The target is a ParE toxin from a parDE type II toxin-antitoxin system of Gammaproteobacteria, possibly just one domain of the protein. The site is a mostly helical surface near its N-terminus, with some loop and strand alongside.

Target sequence: MTFEWYERQRRGLGFEFLDCVEMALDNIVDFPEMYPIAYSRFRGCVIRRFPFSIFYTVEGEEIIVHSVFDNRQDPKKRR

Starting antibody Fv: VH: QVQLVESGGGLVKPGGSLRLSCAASGFTFSTYIMTWIRQAPGQGLEWVSYIVPLFGVAYYADSVKGRFTISRDNAKNSLFLQMNSLRVEDTAVYYCARFRIRRGLDVWGQGTTVTVSS VL: DIQMTQSPSSLSASVGDRVTITCRASQSVSDSLNWYQQKPGKAPKLLIYAASNLQSGVPSRFSGSGSGTDFTLTISSLQPEDFATYYCQQSFTIYELTFGQGTRLEIK

A model of the two together, with the target as the first chain:
Amino acid sequence: MTFEWYERQRRGLGFEFLDCVEMALDNIVDFPEMYPIAYSRFRGCVIRRFPFSIFYTVEGEEIIVHSVFDNRQDPKKRR
Amino acid sequence: QVQLVESGGGLVKPGGSLRLSCAASGFTFSTYIMTWIRQAPGQGLEWVSYIVPLFGVAYYADSVKGRFTISRDNAKNSLFLQMNSLRVEDTAVYYCARFRIRRGLDVWGQGTTVTVSS
Amino acid sequence: DIQMTQSPSSLSASVGDRVTITCRASQSVSDSLNWYQQKPGKAPKLLIYAASNLQSGVPSRFSGSGSGTDFTLTISSLQPEDFATYYCQQSFTIYELTFGQGTRLEIK
Repeated sequence: MTFEWYERQRRGLGFEFLDCVEMALDNIVDFPEMYPIAYSRFRGCVIRRFPFSIFYTVEGEEIIVHSVFDNRQDPKKRR
Repeated sequence: QVQLVESGGGLVKPGGSLRLSCAASGFTFSTYIMTWIRQAPGQGLEWVSYIVPLFGVAYYADSVKGRFTISRDNAKNSLFLQMNSLRVEDTAVYYCARFRIRRGLDVWGQGTTVTVSS
Repeated sequence: DIQMTQSPSSLSASVGDRVTITCRASQSVSDSLNWYQQKPGKAPKLLIYAASNLQSGVPSRFSGSGSGTDFTLTISSLQPEDFATYYCQQSFTIYELTFGQGTRLEIK
């Protein structure tokens, strides 16, 4: 839905979205505890340019990505 | 620790089918573009297909379009290539690779060999 | 479709030599050009991304330059472990990825 929707708005926009997701993931890997805890033990990283966040946990030396969430949706759906 | 491991290669007759698998570990598989690259004996590298994350939109080289299907199972960290109507020219080592939009193909598996012969 | 042409197709050089390999695109790919090294029987390995950026863990004797249609991979002082085949690859037309035909580097 999201990637295809962005591609329909402008050819290549879906890849711009994925690029921003990948940049956010790089920051999370480099600085796992840089982003604030959003709820429970989950940290949230707001993605640049697009209304999405990455929700993740740091579990030892691993980073577990739980969702790439549309910030315009009900917060209860990110669980 | 980032790792990709292909399997499912083998010998098959022209017109046959084969399904390749790639198991991923050590990174968040579900958020990256995953790619198949092949290399015929003594030849260079050829892109086959990739699949974008999250929604599974796929792109194919003209040489395989309509015959090959790429898919992913994010719950199992697995990438697949279903190869139908195989031809002798599909004979190659098939590599699974992670594609980073601004960084290229930064992680590769060891490859799995597909031989299409009478 | 974008065609990627590498020169030379093969090359012999001695340890310590400066080696230059070129890649020409049939149309501009901006800086969306990557370089890979492949040793016999092994998977390719990313060396350079976005024309000039050195991948982590790659020795600093490797460098890349160029933009548009003309790109260069340089090895400043050739080492025995650099004997391999080198490929360029474009990702500007992101809906397809295209490799050059390869350059085989042999040690004299």

All structures and binding effects described here are computed predictions, not measurements. Antibody residues are marked heavy or light and numbered sequentially along each chain; unmarked residues belong to the target. Each variant is compared with the parent sequence, the best design up to that point.

## Heavy 102 and light 95

What happens with heavy Arg102→Asn in CDR-H3 and light Tyr95→Trp in CDR-L3?

The variant comes out far behind in the prediction, with no reliable binding pose. In the parent sequence, heavy Arg102 forms a salt bridge with Asp19, while light Tyr95 lies against Arg11 and Phe15 and hydrogen-bonds to Glu7 and the Gly12 backbone. Asparagine lacks the charge and tryptophan the hydroxyl, so either loss could matter.

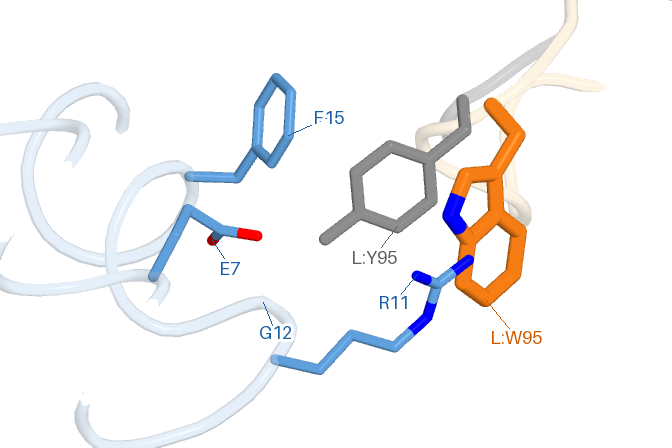
Light Tyr95→Trp is overlaid on the parent pose, with the old side chain gray, the new one orange, and target Glu7, Arg11, Gly12 and Phe15 blue. These views use one predicted model apiece and draw its polar contacts as dashes; the description keeps to bonds found in a majority of the models.

## Heavy 59 and 102

How does heavy Tyr59→His in CDR-H2 fare alongside heavy Arg102→Glu?

It lands far behind in the prediction, and its placement is uncertain. Heavy Tyr59 rests on Phe15 in the parent sequence, and histidine offers a smaller, more polar ring. Glutamate would put a negative charge where arginine pairs with Asp19, making repulsion a plausible contributor.

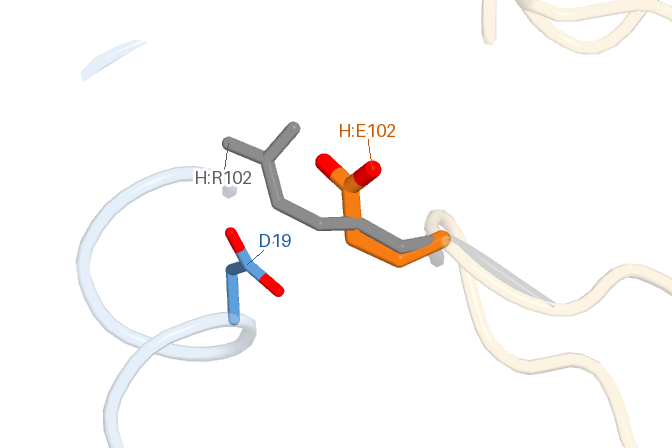
Heavy Arg102→Glu is overlaid on the parent pose near Asp19.

## Heavy 99 and light 32

What follows from heavy Phe99→His in CDR-H3 with light Ser32→Arg in CDR-L1?

This variant comes out far ahead in the prediction and becomes the parent sequence. Heavy 99 only grazes Glu22 before and after, and light 32 has no lasting target contact in either form. Elsewhere, light Phe92 gains Phe15, heavy Tyr50 loses it, and heavy Val52 loses both Phe15 and Leu18. These contacts do not explain the gain.

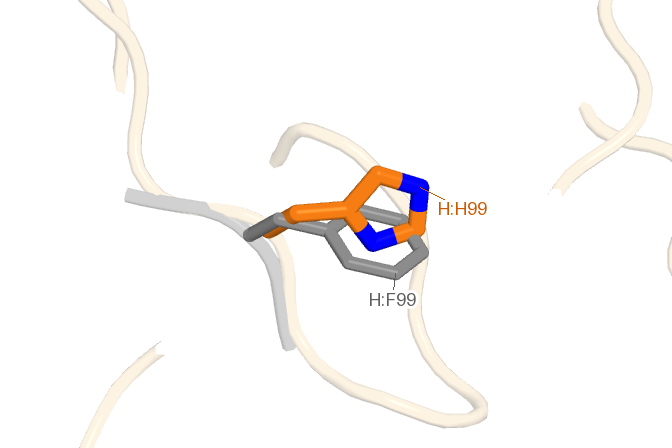
Heavy Phe99→His is shown, with no target residue close enough to draw.

## Heavy 54 and 100

What comes of heavy Leu54→Phe in CDR-H2 plus heavy Arg100→Phe in CDR-H3?

The prediction puts the pair far behind. Heavy 54 packs against Val68 with either side chain. Heavy 100, however, trades salt bridges to Glu22 and Asp26 for faint contact with both, and heavy Tyr32 loses Glu22. A nonpolar ring cannot balance two carboxylates, which is the likelier source of the cost.

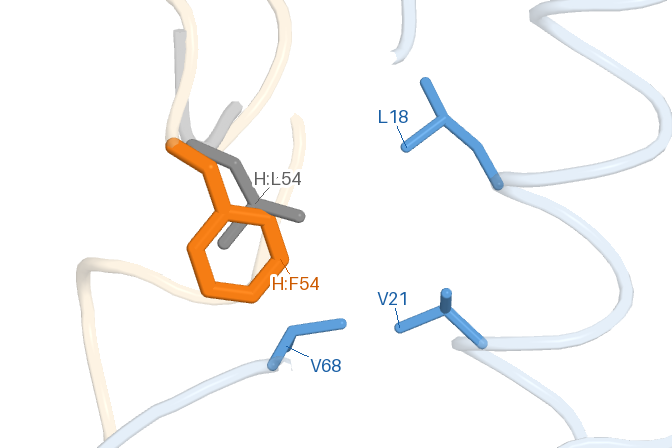
Heavy Leu54→Phe is shown with Leu18, Val21 and Val68.

## Heavy 33 and 100

And if heavy Arg100→Phe comes with heavy Ile33→Leu in CDR-H1?

The result is far behind in the prediction, without a dependable pose. The charge that pairs with Glu22 and Asp26 is again removed. Heavy Ile33 sits against Phe15 and Leu18 in the parent sequence, and leucine, though equally hydrophobic, branches differently and may fit less well.

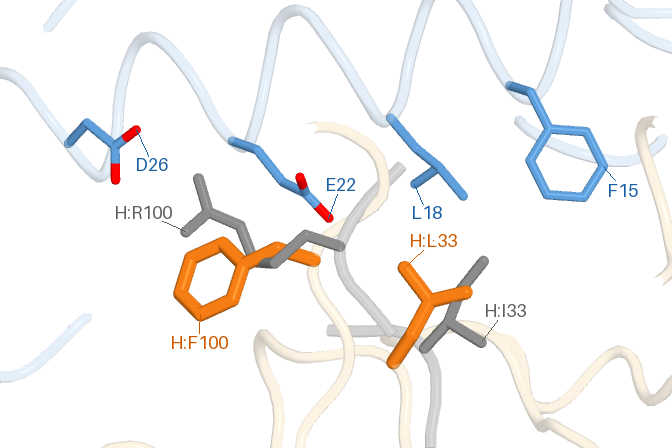
Heavy Arg100→Phe and heavy Ile33→Leu are shown with Phe15, Leu18, Glu22 and Asp26.

## Heavy 99 and 101

How does CDR-H3 respond to heavy His99→Arg and heavy Ile101→His?

The variant falls far behind in the prediction and cannot be placed with confidence. Heavy His99 only brushes Glu22 in the parent sequence, but heavy Ile101 nestles among Phe15, Leu18, Asp19 and Glu22, its backbone hydrogen-bonded to Glu22. A polar ring may suit that partly hydrophobic spot poorly, though the arginine could also be responsible.

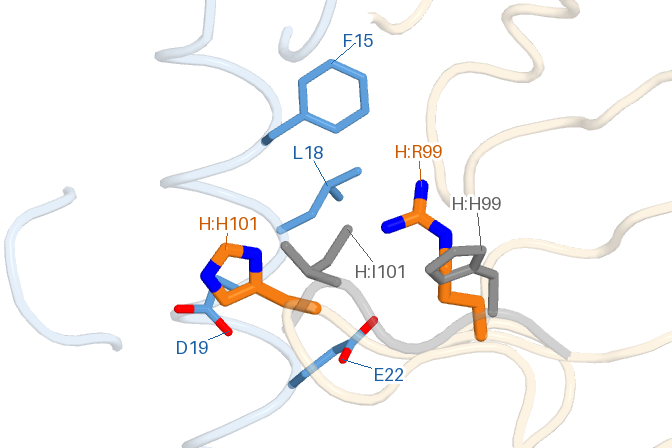
Heavy Ile101→His and heavy His99→Arg are overlaid on the parent pose beside Phe15, Leu18, Asp19 and Glu22.

## Heavy 57 and 101

What about heavy Val57→Lys in CDR-H2 with heavy Ile101→Val?

This pair comes out ahead in the prediction, and both changes carry forward. Heavy Lys57 keeps valine's packing on Phe3 and turns a simple contact with Glu4 into a salt bridge. Heavy Val101, though smaller, retains all of isoleucine's partners and the backbone hydrogen bond.

The pose also shifts: heavy Thr28 moves from Val65 to Val29, heavy Tyr32 gains a hydrogen bond to Asp26, and heavy Tyr50 regains Phe15, while heavy Ile33 loses Phe15 and heavy Pro53 loses Leu18. The new charge pair may help, but it cannot be separated from this rearrangement.

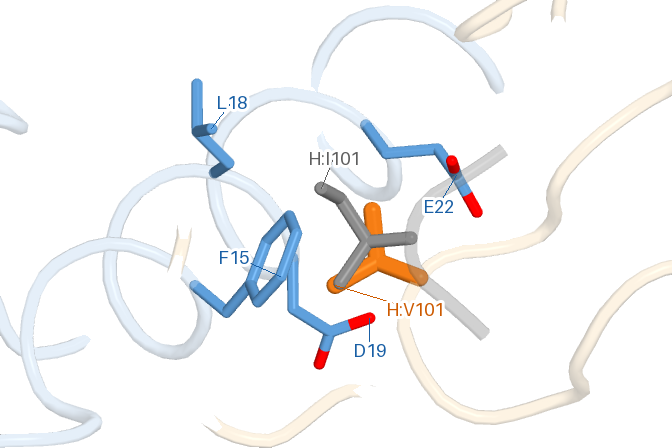
Heavy Ile101→Val is shown among Phe15, Leu18, Asp19 and Glu22.

## Heavy 99 and 100

Where do heavy His99→Arg and heavy Arg100→Lys leave the design?

They leave it far behind in the prediction. Heavy His99 packs on Phe15 in the current parent sequence, whereas arginine only skims Phe15 and Glu22. Heavy Lys100 keeps the salt bridge to Asp26 but merely rests against Glu22, and several CDR-H1 contacts disappear. Arginine's broad charged head may span the two acids better than lysine's single amine.

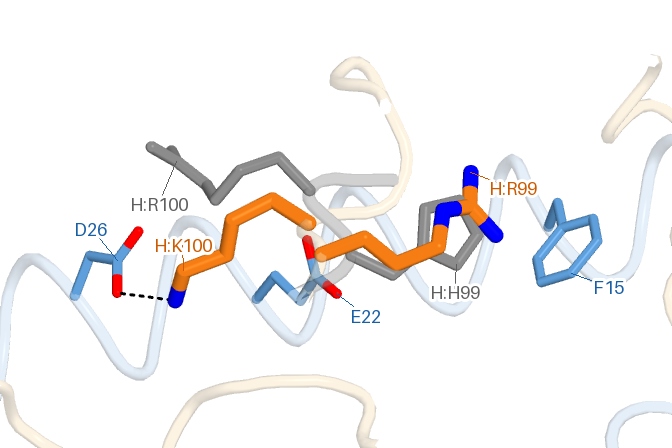
Heavy Arg100→Lys and heavy His99→Arg are shown with Phe15, Glu22 and Asp26.

## Heavy 55 and light 94

What is the effect of heavy Phe55→Ser in CDR-H2 and light Ile94→Arg in CDR-L3?

In the prediction this variant comes out far behind, with no trustworthy pose. Heavy Phe55 covers Met1, Phe3, Leu18 and Val68 in the parent sequence, and light Ile94 fits against Phe3, Glu4, Glu7, Gly14 and Phe15. Serine is probably too small and polar for the first patch, and arginine may crowd the second despite the nearby acids.

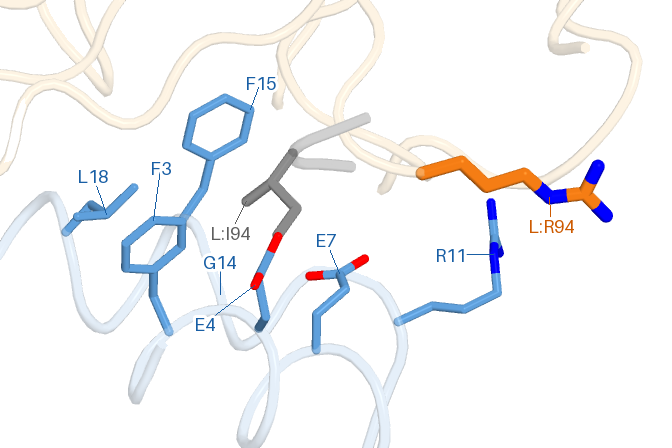
Light Ile94→Arg is overlaid on the parent pose near Phe3, Glu4, Glu7 and Phe15.

## Heavy 50 and light 92

How do heavy Tyr50→His in CDR-H2 and light Phe92→Gly in CDR-L3 perform?

They finish far behind in the prediction, leaving the pose unresolved. In the parent sequence, heavy Tyr50 leans on Phe15 and light Phe92 on Arg11 and Gly12. Shrinking one ring and deleting the other probably removes useful packing, and glycine may loosen the loop.

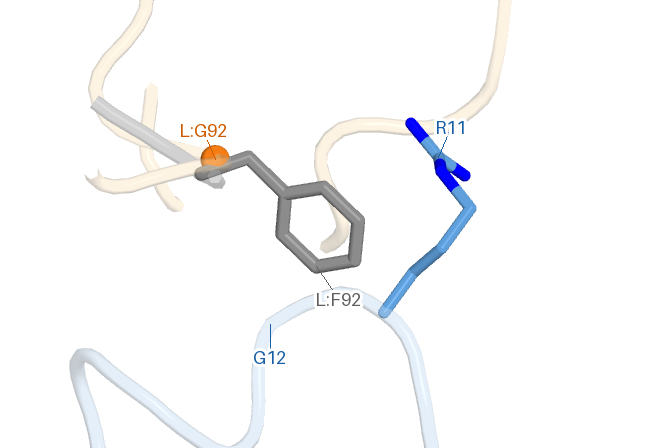
Light Phe92→Gly is overlaid on the parent pose beside Arg11 and Gly12.

## Heavy 59 and light 93

What does heavy Tyr59→Met do together with light Thr93→Ser in CDR-L3?

The combination is far behind in the prediction, and no firm pose emerges. Heavy Tyr59 now packs against Phe3 and Glu4 in the parent sequence and hydrogen-bonds to Glu4, a bond methionine cannot supply. Light Thr93 makes only glancing contact with Glu7, Arg11 and Phe15, but its change cannot be dismissed.

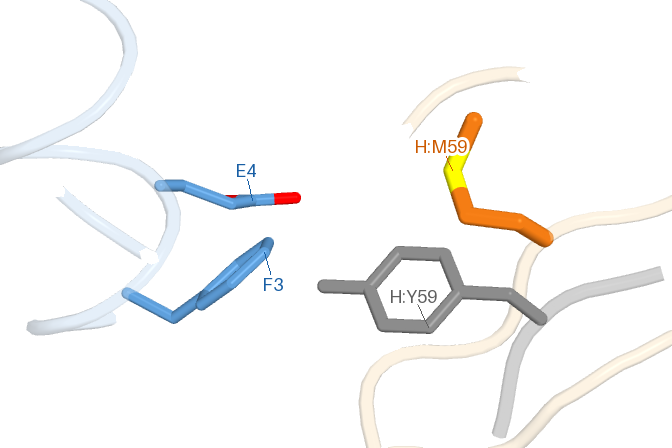
Heavy Tyr59→Met is shown with Phe3 and Glu4.

## Light 91 and 93

What if light Thr93→Ser is paired with light Ser91→Ala, also in CDR-L3?

This variant too comes out far behind in the prediction, lacking a reliable pose. Light Ser91 scarcely reaches Phe15 in the parent sequence, and light Thr93 is similarly peripheral, so target contacts do not account for the drop. The lost hydroxyl and methyl may help shape the loop.

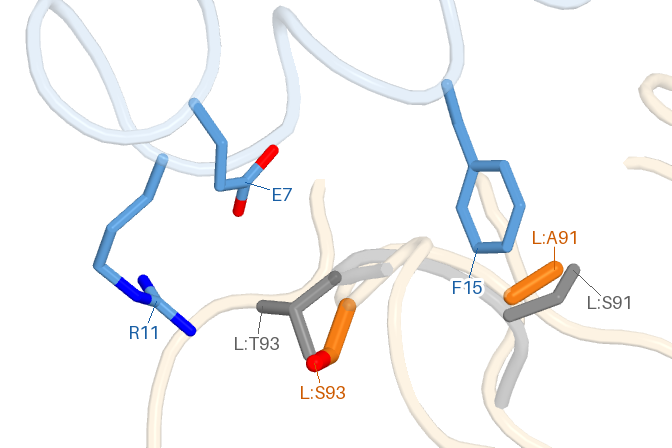
Light Thr93→Ser and light Ser91→Ala are overlaid on the parent pose near Glu7, Arg11 and Phe15.

## Heavy 50 and 57

How does CDR-H2 fare with heavy Tyr50→Leu and heavy Lys57→Tyr?

The prediction places the variant far behind, with its position on the target in doubt. Leucine removes the ring that meets Phe15 in the parent sequence. Tyrosine at heavy 57 might still pack on Phe3, but it cannot reproduce lysine's salt bridge to Glu4.

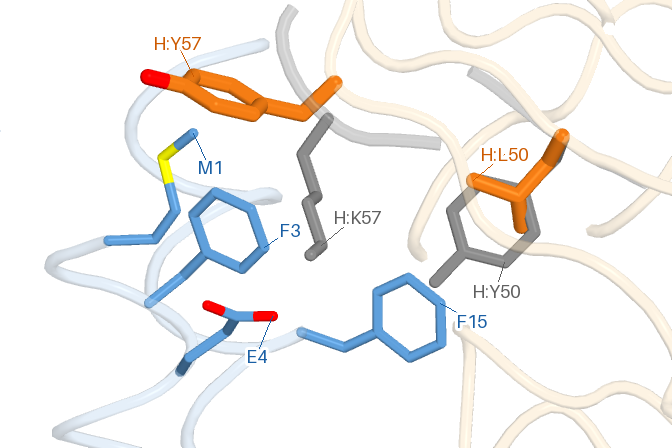
Heavy Lys57→Tyr and heavy Tyr50→Leu are overlaid on the parent pose with Met1, Phe3, Glu4 and Phe15.

## Heavy 57 and 100

What results from heavy Lys57→Ile with heavy Arg100→Tyr?

The pair comes out far behind in the prediction. Heavy Ile57 packs on Met1 and Phe3 but gives up the Glu4 salt bridge. Heavy Tyr100 touches Glu22 and hydrogen-bonds to Asp26 in place of arginine's salt bridges, and heavy Tyr32 loses both acids. Neutral contacts seem a poor substitute for charge pairs here.

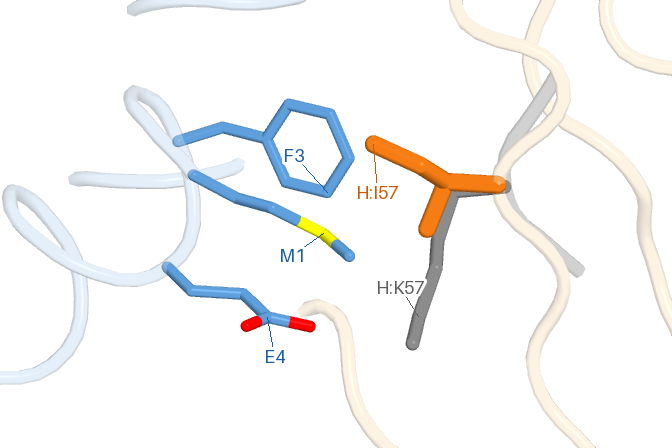
Heavy Lys57→Ile is shown with Met1, Phe3 and Glu4.

## Heavy 31 and 56

What do heavy Thr31→Ile in CDR-H1 and heavy Gly56→Asn in CDR-H2 bring?

Together they come out ahead in the prediction and give a new parent sequence. Heavy Ile31 keeps threonine's contact with Leu25 and extends to Val29, a natural match for a larger nonpolar side chain. Heavy Asn56 just grazes Met1, where glycine had no lasting contact, and heavy Arg100 adds packing against Glu22. The isoleucine is the more obvious explanation, though neither change is tested alone.

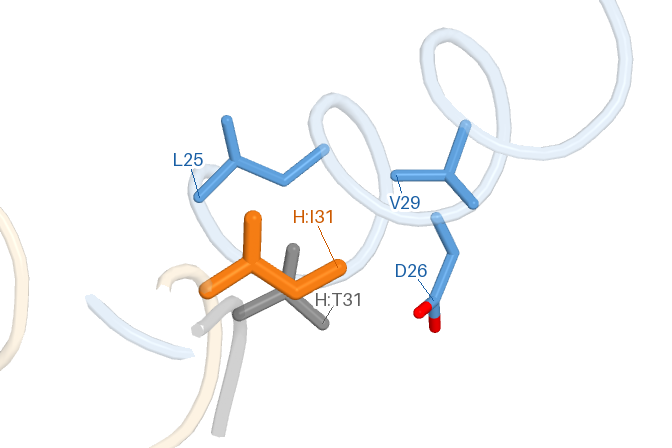
Heavy Thr31→Ile is shown with Leu25, Asp26 and Val29.

## Heavy 102 and light 92

How does the design take heavy Arg102→Ser and light Phe92→Asp?

It drops far behind in the prediction. Heavy Ser102 gains a hydrogen bond to Asp19, which arginine hardly reaches in this parent sequence, but light Asp92 loses the ring's packing on Arg11 and Gly12 and forms no lasting salt bridge. The pose shifts, taking heavy Thr28 and heavy Ile31 off Val29 and breaking the bond from heavy Tyr32 to Asp26. The new hydrogen bond apparently does not compensate.

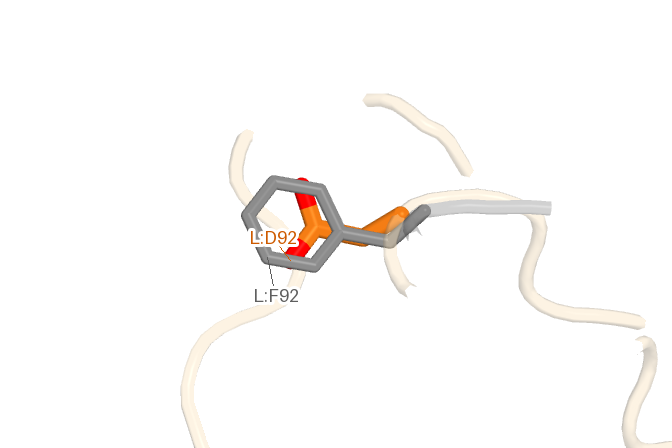
Light Phe92→Asp is shown with the old binder overlaid on the new pose and no target residue close enough to draw.

## Heavy 31 and 54

What happens with heavy Ile31→Leu and heavy Leu54→Pro?

The variant ends up far behind in the prediction. The pose moves, and heavy Leu31 keeps Leu25 but swaps Val29 for Val68. Heavy Pro54 loses leucine's contacts with Leu25 and Val65, and heavy Tyr32 no longer bonds to Asp26. Proline's short reach and restricted backbone may contribute, as may the altered branching at heavy 31.

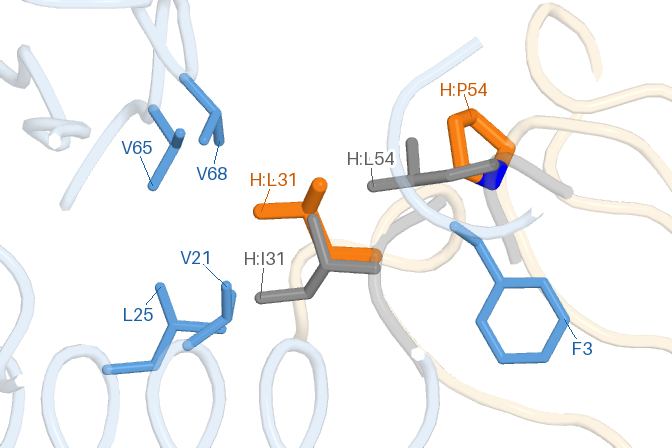
Heavy Ile31→Leu and heavy Leu54→Pro are shown near Leu25, Val65 and Val68, with the old binder overlaid on the new pose.

## Heavy 32 and 50

What is the outcome of heavy Tyr32→Ile in CDR-H1 with heavy Tyr50→Met?

This variant comes out far behind in the prediction. Heavy Ile32 loses both the packing on Glu22 and the hydrogen bond to Asp26, and heavy Met50 loses Phe15. Heavy Arg102 regains its salt bridge to Asp19, but heavy Val52 and heavy Phe55 slip off Leu18. The tyrosines seem to offer a reach and shape that these replacements lack.

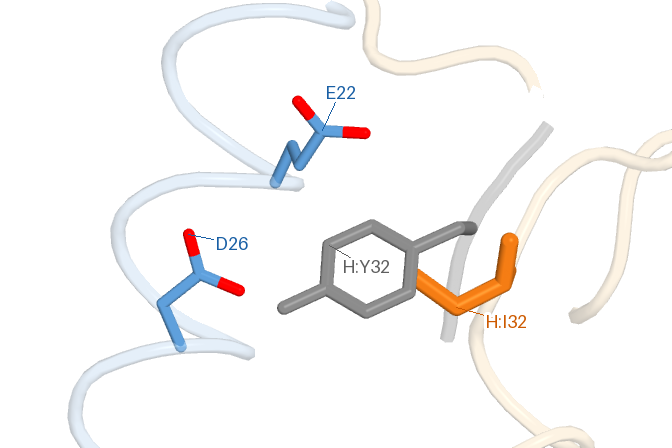
Heavy Tyr32→Ile is shown with Glu22 and Asp26.

## The resulting design

The best design carries heavy Thr31→Ile, Gly56→Asn, Val57→Lys, Phe99→His and Ile101→Val, plus light Ser32→Arg. It comes out far ahead of the start in the prediction, with a confidently modelled interface.

Its sequence is: VH: QVQLVESGGGLVKPGGSLRLSCAASGFTFSIYIMTWIRQAPGQGLEWVSYIVPLFNKAYYADSVKGRFTISRDNAKNSLFLQMNSLRVEDTAVYYCARHRVRRGLDVWGQGTTVTVSS VL: DIQMTQSPSSLSASVGDRVTITCRASQSVSDRLNWYQQKPGKAPKLLIYAASNLQSGVPSRFSGSGSGTDFTLTISSLQPEDFATYYCQQSFTIYELTFGQGTRLEIK

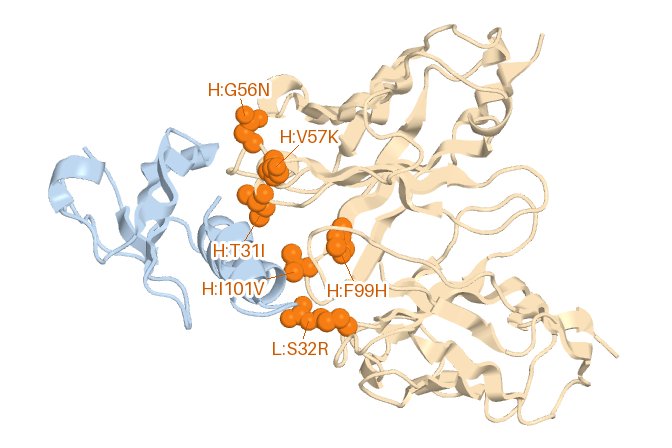
The final complex is shown with the target pale blue, the binder pale orange and the side chains that differ from the start as orange spheres.

## What this target wants

The predictions favor nonpolar and aromatic cover over Phe3, Phe15 and Leu18, supplied by heavy Tyr50, Val52, Phe55 and Val101 and light Ile94. Heavy Ile31 and Leu54 extend that cover across Leu25, Val29 and Val65. Heavy His99 and light Leu97 also meet Phe15, while light Phe92 rests on Arg11 and Gly12.

At the acidic positions, the predictions favor positive charge backed by a tyrosine hydroxyl: heavy Arg100 and Tyr32 for Glu22 and Asp26, and heavy Lys57 and Tyr59 for Glu4.

They disfavor replacing heavy Arg100, even with lysine, removing the interface's aromatic rings, or putting polar groups in place of its hydrophobic contacts. Variants that alter heavy Arg102 or light Ser91 and Thr93 also fall behind, so sparse contact does not make a position safe to change. Because every variant carries two changes, each single-position preference remains an inference.